The target is thiamine-phosphate pyrophosphorylase from Flavobacteriaceae.

Target sequence: MQEQQKLHLNQLGIYRKSMEVFHLSRRIVDYITDDKDVLSLHKSNKDVDIYADRLVMNSLSLVPKIVETENEKNASLKLKFAKSIRYSIDKLQQDCKDLEQAKIHGKEFIGILKKELKKLQAIHCNYINSLTQL

Starting binder sequence: MKKKKKKELKKLEKKAKKQFKFINIILAALEFAIDDDDDDDDDDDEIIIKLLSDALNNMIKKLEYYLKKIKELEKEIKKE

Modelled complex:
Amino acid sequence: MQEQQKLHLNQLGIYRKSMEVFHLSRRIVDYITDDKDVLSLHKSNKDVDIYADRLVMNSLSLVPKIVETENEKNASLKLKFAKSIRYSIDKLQQDCKDLEQAKIHGKEFIGILKKELKKLQAIHCNYINSLTQL
Amino acid sequence: MKKKKKKELKKLEKKAKKQFKFINIILAALEFAIDDDDDDDDDDDEIIIKLLSDALNNMIKKLEYYLKKIKELEKEIKKE
Repeated sequence: MQEQQKLHLNQLGIYRKSMEVFHLSRRIVDYITDDKDVLSLHKSNKDVDIYADRLVMNSLSLVPKIVETENEKNASLKLKFAKSIRYSIDKLQQDCKDLEQAKIHGKEFIGILKKELKKLQAIHCNYINSLTQL
Repeated sequence: MKKKKKKELKKLEKKAKKQFKFINIILAALEFAIDDDDDDDDDDDEIIIKLLSDALNNMIKKLEYYLKKIKELEKEIKKE
């Protein structure tokens, strides 16, 4: 039997994990930048603040991309949107690598985020597979 | 010239801070709307989620624009 039912967003693993990644990313940035606001991060020339700024902005956009994907009725365009989410995950993984190399306090929190991003990557792969069936 | 640019910079900074606060409010509302969505086929939930998501995307784009302009203007002020 083919899976034909549309799942509610709150039941989608990709939504739930992406929201977890965003919340974790925000807490980590607050810690490693000593609670700098987004404006201060964006204006900074320090490498840590540049990477932290990117991490916040990249993680902020995950959930809207998932909503846009789920609302798209055209199967070909929906698959295109879903595939583009991988690019966002890759950017977050690179932000984590850059933060680790910047010799920050709290590297263990970056390690936790990296593990969650690997889980998100696996969930994304399953999400793409579900969209390409039939 | 420098004084006028510094006044414009402070105005942009106020806009960026306000925009980010509003983004956080809309994101929390979106999270609540998605998590509270149930199985009873309420089309209003889908409409609300789409409206909040579209608003969030537009507000993120505005924030990125303000932040870009702030960085450009700061570089101009430093050169003077």

Every structure and every change in binding described here comes from computation, and none has been measured in the lab.

So if I introduce E74Y in the binder's second helix, does binding go down?

Result: Yes, it is predicted to drop. E74 lies against the target's K43 and forms a salt bridge with it, which a neutral tyrosine cannot do. Losing that charge pair is a plausible cause, but the variant cannot be placed reliably on the target, so its contacts are unknown.

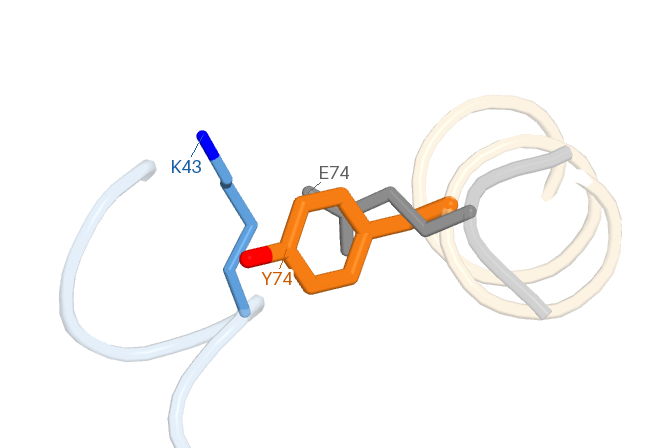
E74Y beside the target's K43, with the old side chain in gray, the new one in orange and target residues in blue. In every panel, a dashed line is a polar contact in that particular model; the text goes by what most predictions agree on, which may be fewer bonds.

In which direction do K17I and I34L, both in the first helix, push binding?

Result: Downward, by prediction. In the starting design K17 rests on the target's L39, while I34 touches the target's L9, N10 and Y15 and has a backbone hydrogen bond to N10. One replacement removes a charge and the other moves a side-chain branch. With no trustworthy pose for the pair, neither can be singled out.

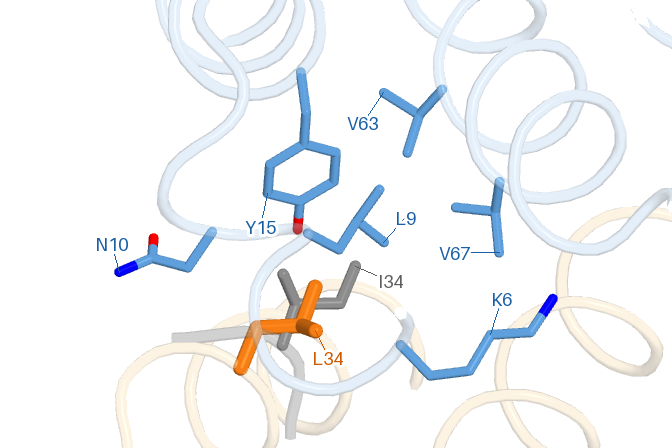
I34L among target residues including L9, N10 and Y15.

How would you characterise the binding outcome of E31V, I34F and D39G?

Result: Severely impaired binding is predicted. The binder's E31 and D39 hydrogen-bond to the target's H23 and H8 respectively, and neither valine nor glycine has a side chain that can do so. Phenylalanine also needs more room at position 34. Any of these could matter, and the modelled complex is too uncertain to say which.

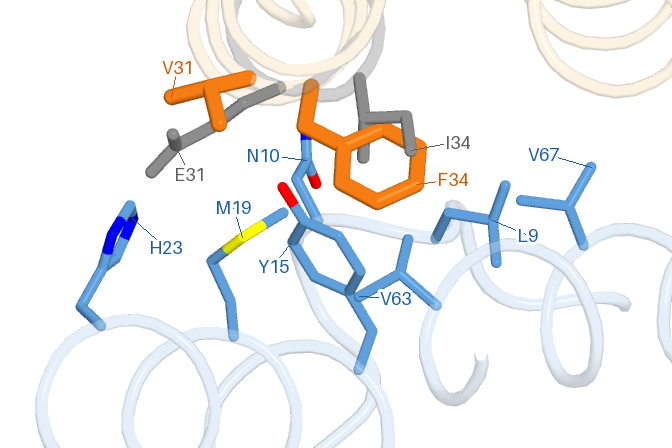
I34F and E31V laid onto the earlier design's pose, near the target's Y15, M19 and H23.

What's the binding outcome of I34Y with L67S?

Result: A large predicted reduction. The binder's L67, in the second helix, sits against the target's L39 and H42. A small, polar serine would probably leave that surface uncovered, while tyrosine puts a bulky ring at position 34. Again there is no dependable pose to check either idea against.

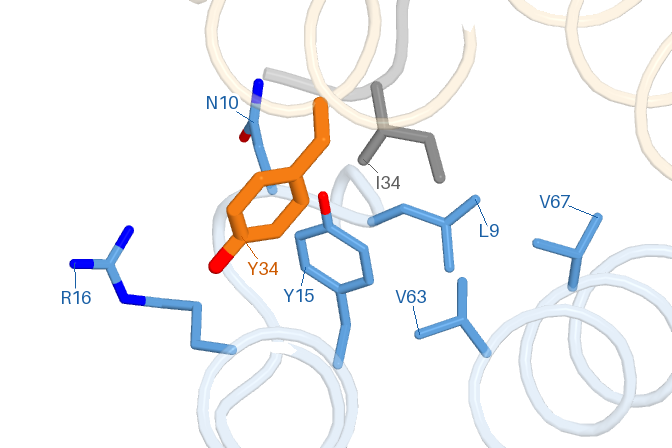
I34Y laid onto the earlier design's pose, near the target's L9, N10 and Y15.

If I introduce E13L, L30F and E74L, does binding go down?

Result: Yes, the prediction falls sharply. The binder's E13 and E74 both form salt bridges with the target's K43, and leucines remove both charges. L30, which only grazes the target's V63, grows at the same time. Leaving K43 without its acidic partners is a reasonable suspect, though the variant's placement is unresolved.

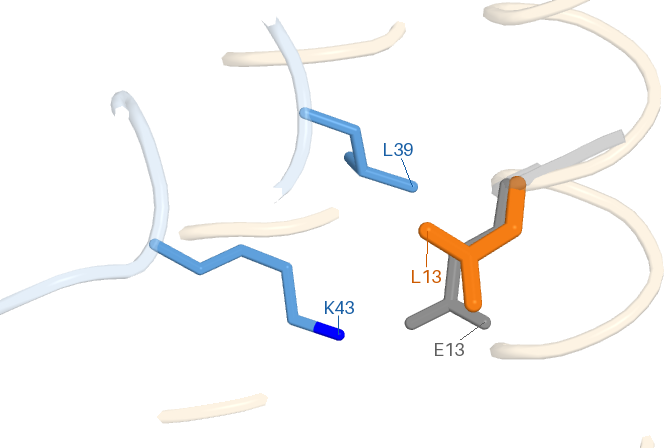
E13L laid onto the earlier design's pose, beside the target's L39 and K43.

In which direction does N57K push binding?

Result: Upward, according to the prediction. N57, in the binder's second helix, hardly reaches the target's P64. The longer lysine lays its carbon chain on P64 and forms a salt bridge with the target's E68, a combination that likely explains the gain. Elsewhere, the binder's F20 picks up the target's V56. N57K is carried forward into the best design so far.

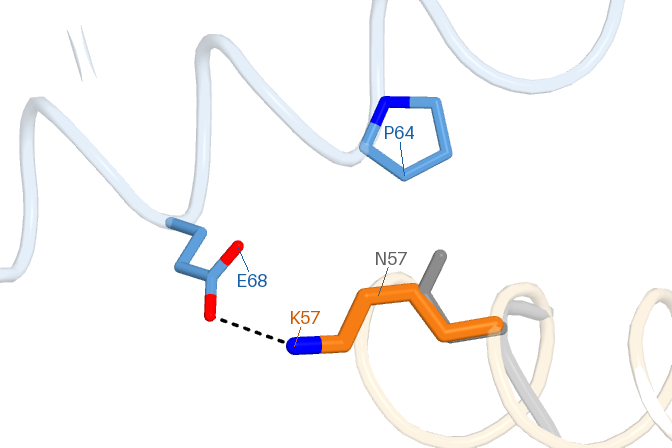
N57K with the target's P64 and E68.

How would you characterise the binding outcome of E31D?

Result: Impaired binding is predicted. Aspartate keeps the charge but is one carbon shorter. It still touches the target's M19 but loses the hydrogen bond to H23, and the binder's I34 and D35 lose hydrogen bonds to the target's N10 and Y15. This suggests that reach matters at position 31, so the glutamate stays.

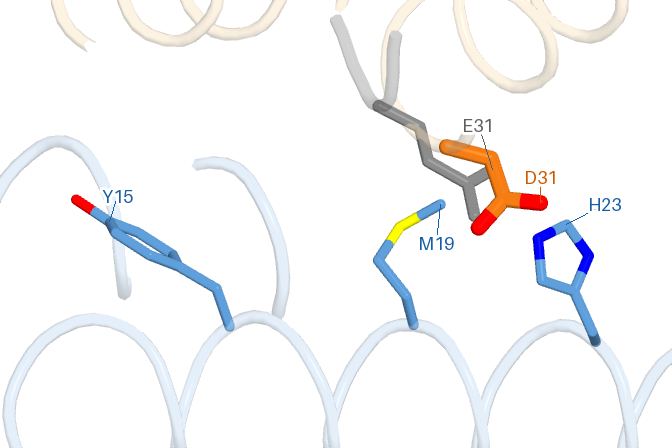
E31D with the target's Y15, M19 and H23.

What's the binding outcome of Y66F with L67F?

Result: A predicted improvement. In the best design so far, L67 contacts the target's H42 and M57. Phenylalanine keeps both and extends to V38 and L39, although backbone hydrogen bonding to H42 is lost. Position 66 has no lasting target contact before or after. A broader ring on this largely nonpolar patch is the likelier explanation, but the replacements are not tested separately. Both are kept.

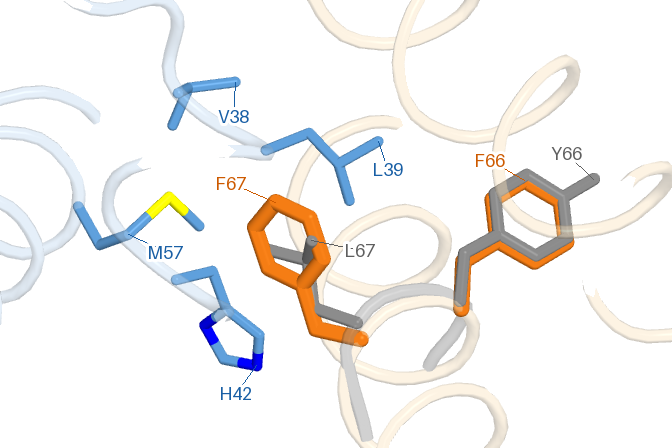
L67F and Y66F, with the target's V38, L39, H42 and M57.

If I now introduce E31D, I34M and E74A, does binding go down?

Result: Yes, it is predicted to drop steeply. The binder shifts on the target. D31 loses the target's H23, M34 retains Y15 but gives up L9 and N10, and A74 cannot pair with K43. A new salt bridge from the binder's D35 to the target's R16 apparently does not make up for losses at such widely separated sites.

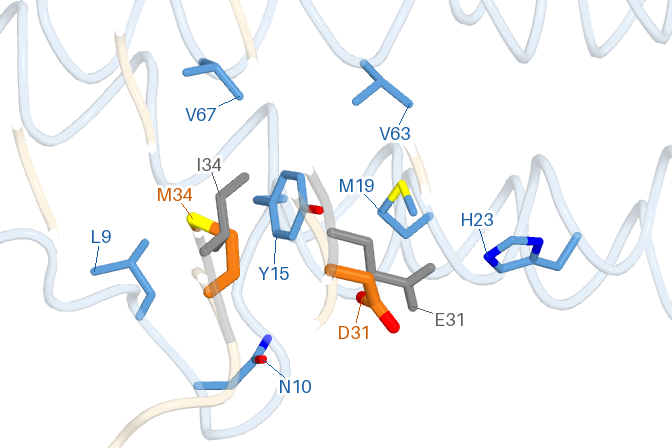
I34M and E31D among target residues including L9, N10, Y15, M19 and H23.

In which direction do E31D, I34K and E46K push binding?

Result: Far downward, in the model. The pose moves, and this time D31 keeps the hydrogen bond to the target's H23, so that bond cannot be the whole story. K34 leaves the target's L9 and N10 for R16 and M19, while K46 loses the glutamate's contact with the target's Q5. A lysine beside positively charged R16 may be unfavorable, but these contacts do not settle the cause.

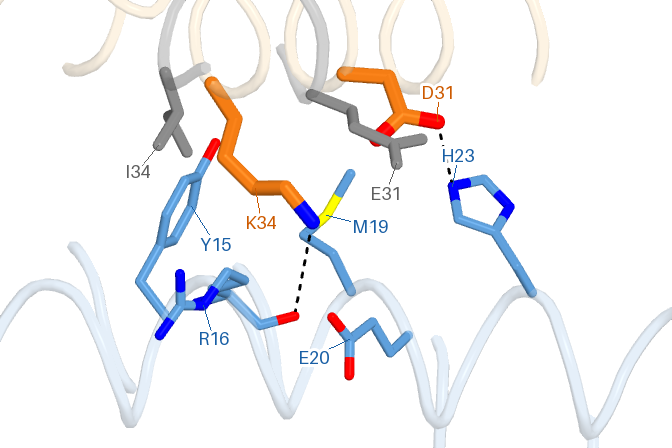
I34K and E31D near the target's Y15, R16, M19 and H23, with the old binder laid onto the new pose.

How would you characterise the binding outcome of K79N?

Result: Predicted binding is essentially unchanged. Position 79 lies at the end of the binder's second helix, where neither lysine nor asparagine engages the target consistently. The replacement is not kept.

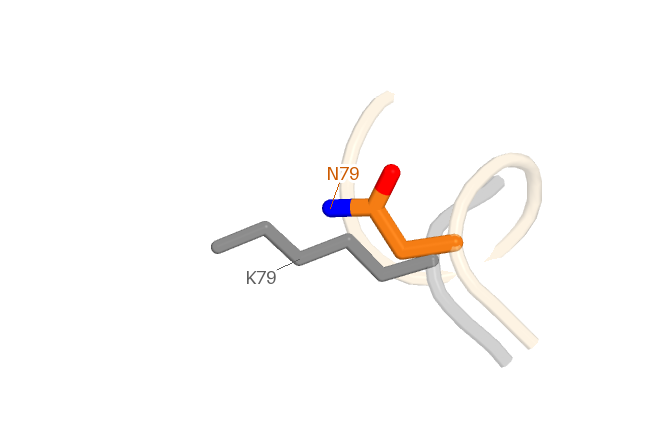
K79N, with no target residue close enough to be drawn.

What's the binding outcome of F20W, D37W and S53G?

Result: An improvement in predicted binding. W20 retains the phenylalanine's contacts with the target's R26, V38 and V56 and adds F22 and L60. Where D37 only brushes the target, W37 lies against its H8, Q11, L12 and Y15. G53 gives up most of the serine's contact with the target's V67.

The pose also shifts, so the binder's D35 pairs with the target's R16, and I34 lets go of the target's L9 and its hydrogen bond to N10. The broad tryptophan rings probably help by covering more nonpolar surface, though no replacement can take the credit alone. All three join the best design so far.

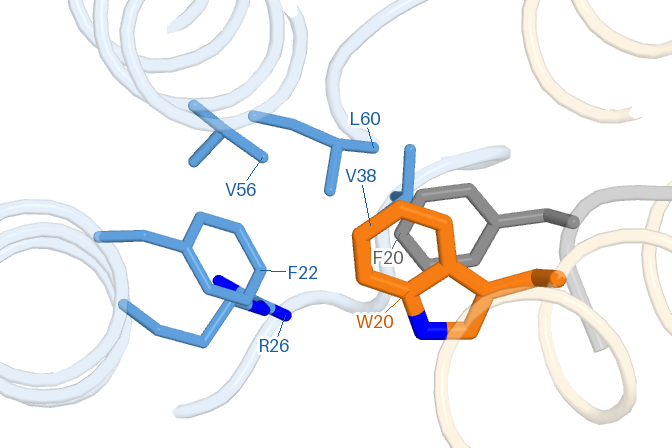
F20W with the target's F22, R26, V38, V56 and L60.

So if I introduce D38G and D54K, does binding go down?

Result: No, it is predicted to hold steady. The binder's D38 touches the target's L12 and forms a salt bridge with R16, whereas glycine scarcely meets either. Position 54 loses only a glancing contact with the target's N71. The bridge looks dispensable, perhaps because the binder's D35 also pairs with R16. Neither replacement is kept.

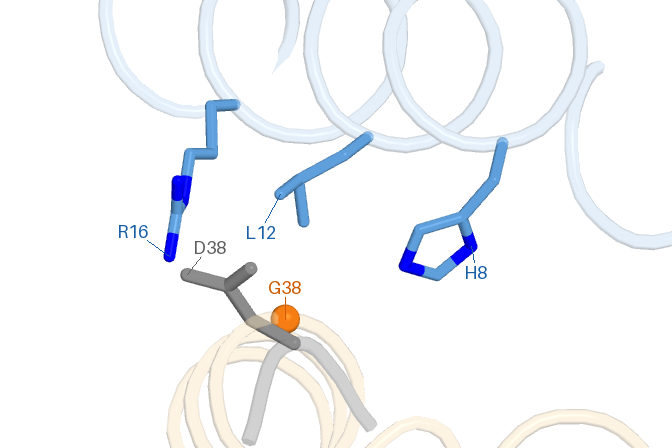
D38G with the target's H8, L12 and R16.

In which direction do I34K and F67K push binding?

Result: Downward, as modelled. K34 keeps the target's Y15 but loses M19, and K67 keeps the target's H42 but loses V38 and L39. The lysines do find salt bridges, with the target's E70 and D53 respectively, while the binder's D35 loses its bridge to the target's R16. The new charge pairs seem a poor trade for the nonpolar packing given up.

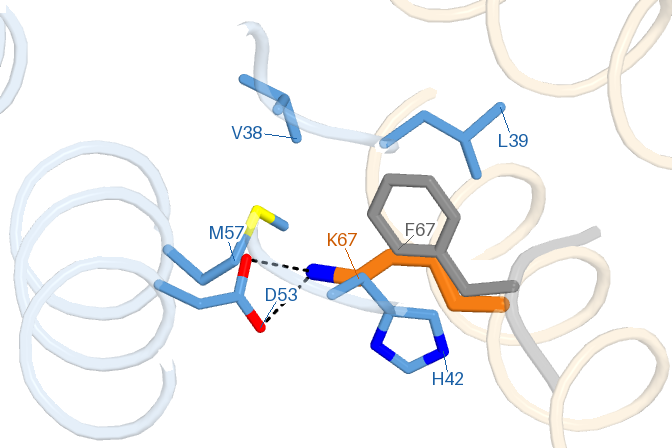
F67K with the target's V38, L39, H42, D53 and M57.

How would you characterise the binding outcome of D36A, E46K and I48E?

Result: Binding is expected to stay about the same. In the best design so far, none of these binder positions has a sustained contact with the target, and none gains one. That probably explains why even a charge reversal makes little difference. These replacements are set aside.

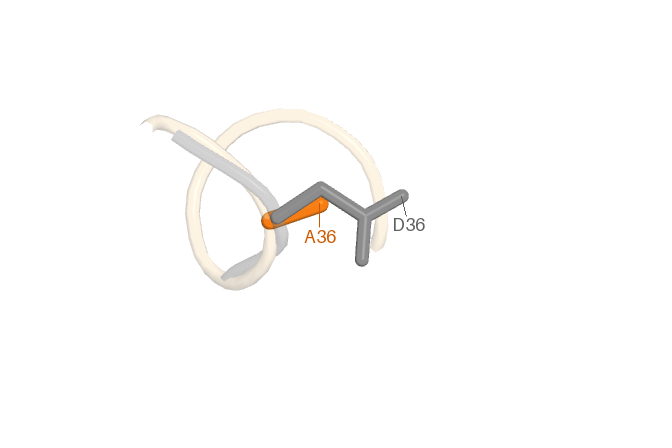
D36A, with no target residue near enough to appear.

What's the binding outcome of D38A, D54K and F67W?

Result: No meaningful shift is predicted. A38 still touches the target's L12 but drops the salt bridge to R16, and K54 stays clear of the target. W67 covers the target's V38, L39 and H42 just as phenylalanine does, so the larger ring appears tolerated without adding anything. The best design so far stands.

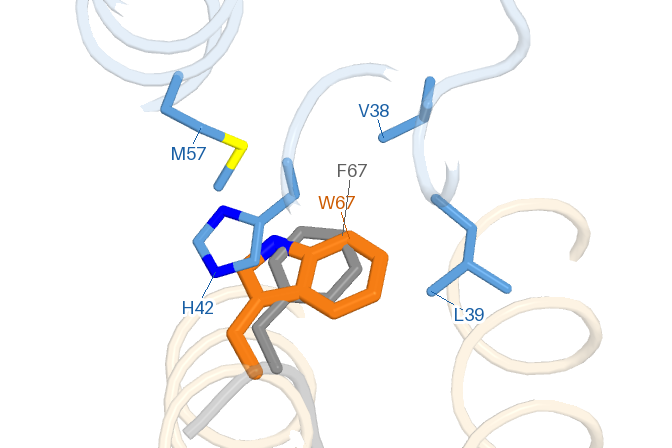
F67W with the target's V38, L39, H42 and M57.

If I introduce E13W, does binding go down?

Result: Yes, the predicted drop is large. Tryptophan lies against the target's L39, H42 and K43, but the glutamate's salt bridge to K43 is gone. Further along the helix, the binder's W20 loses the target's F22 and R26, and I23 loses the target's L60. The ring seems to cost a charge pair and disturb the central packing as well, so E13 stays.

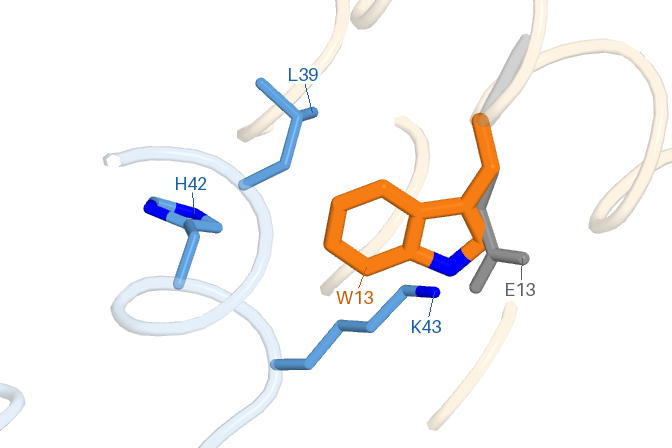
E13W with the target's L39, H42 and K43, with the old binder laid onto the new pose.

The best design overall is the one from round 12, carrying F20W, D37W, S53G, N57K, Y66F and L67F. It is predicted to bind far better than the starting design, and its interface is modelled with confidence.

Final binder sequence: MKKKKKKELKKLEKKAKKQWKFINIILAALEFAIDDWDDDDDDDDEIIIKLLGDALKNMIKKLEYFFKKIKELEKEIKKE

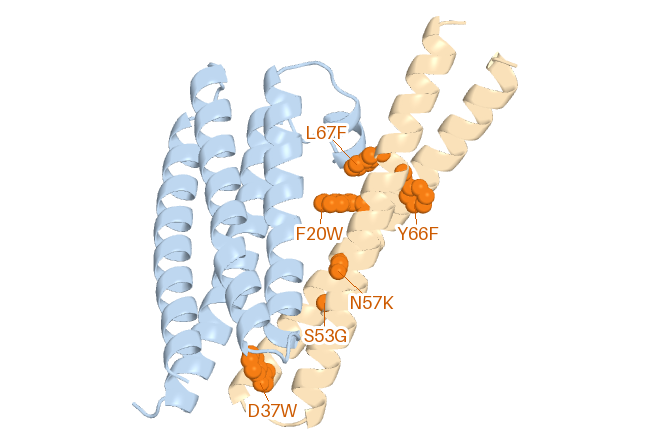
The whole final complex, with the target in pale blue, the binder in pale orange and side chains that differ from the start as orange spheres.

What, then, does this target want from a binder? The predictions favor aromatic side chains on its largely nonpolar patches: W20 against the target's F22, V38, V56 and L60, W37 against its L12 and Y15, and F67 or W67 against its V38, L39 and H42. Each arrives alongside other replacements, so their individual contributions are inferred. The binder's I23, L27, L30, L56, I60 and L63 supply further nonpolar packing. Isoleucine is the safest choice at position 34, since every variant replacing it fares worse, though always with other changes present.

The clearest single-replacement evidence concerns charged residues. The predictions favor glutamates at binder positions 13 and 74 for the target's K43, a full-length glutamate at 31 for its H23, and a lysine at 57 for its P64 and E68. Binder positions 36, 38, 46, 48, 54 and 79 look tolerant in the settings where binding is predicted to hold steady. The computed outcomes argue against trading the acids around the target's K43 for nonpolar or aromatic residues, shortening E31, or putting a small polar or charged side chain at binder position 67.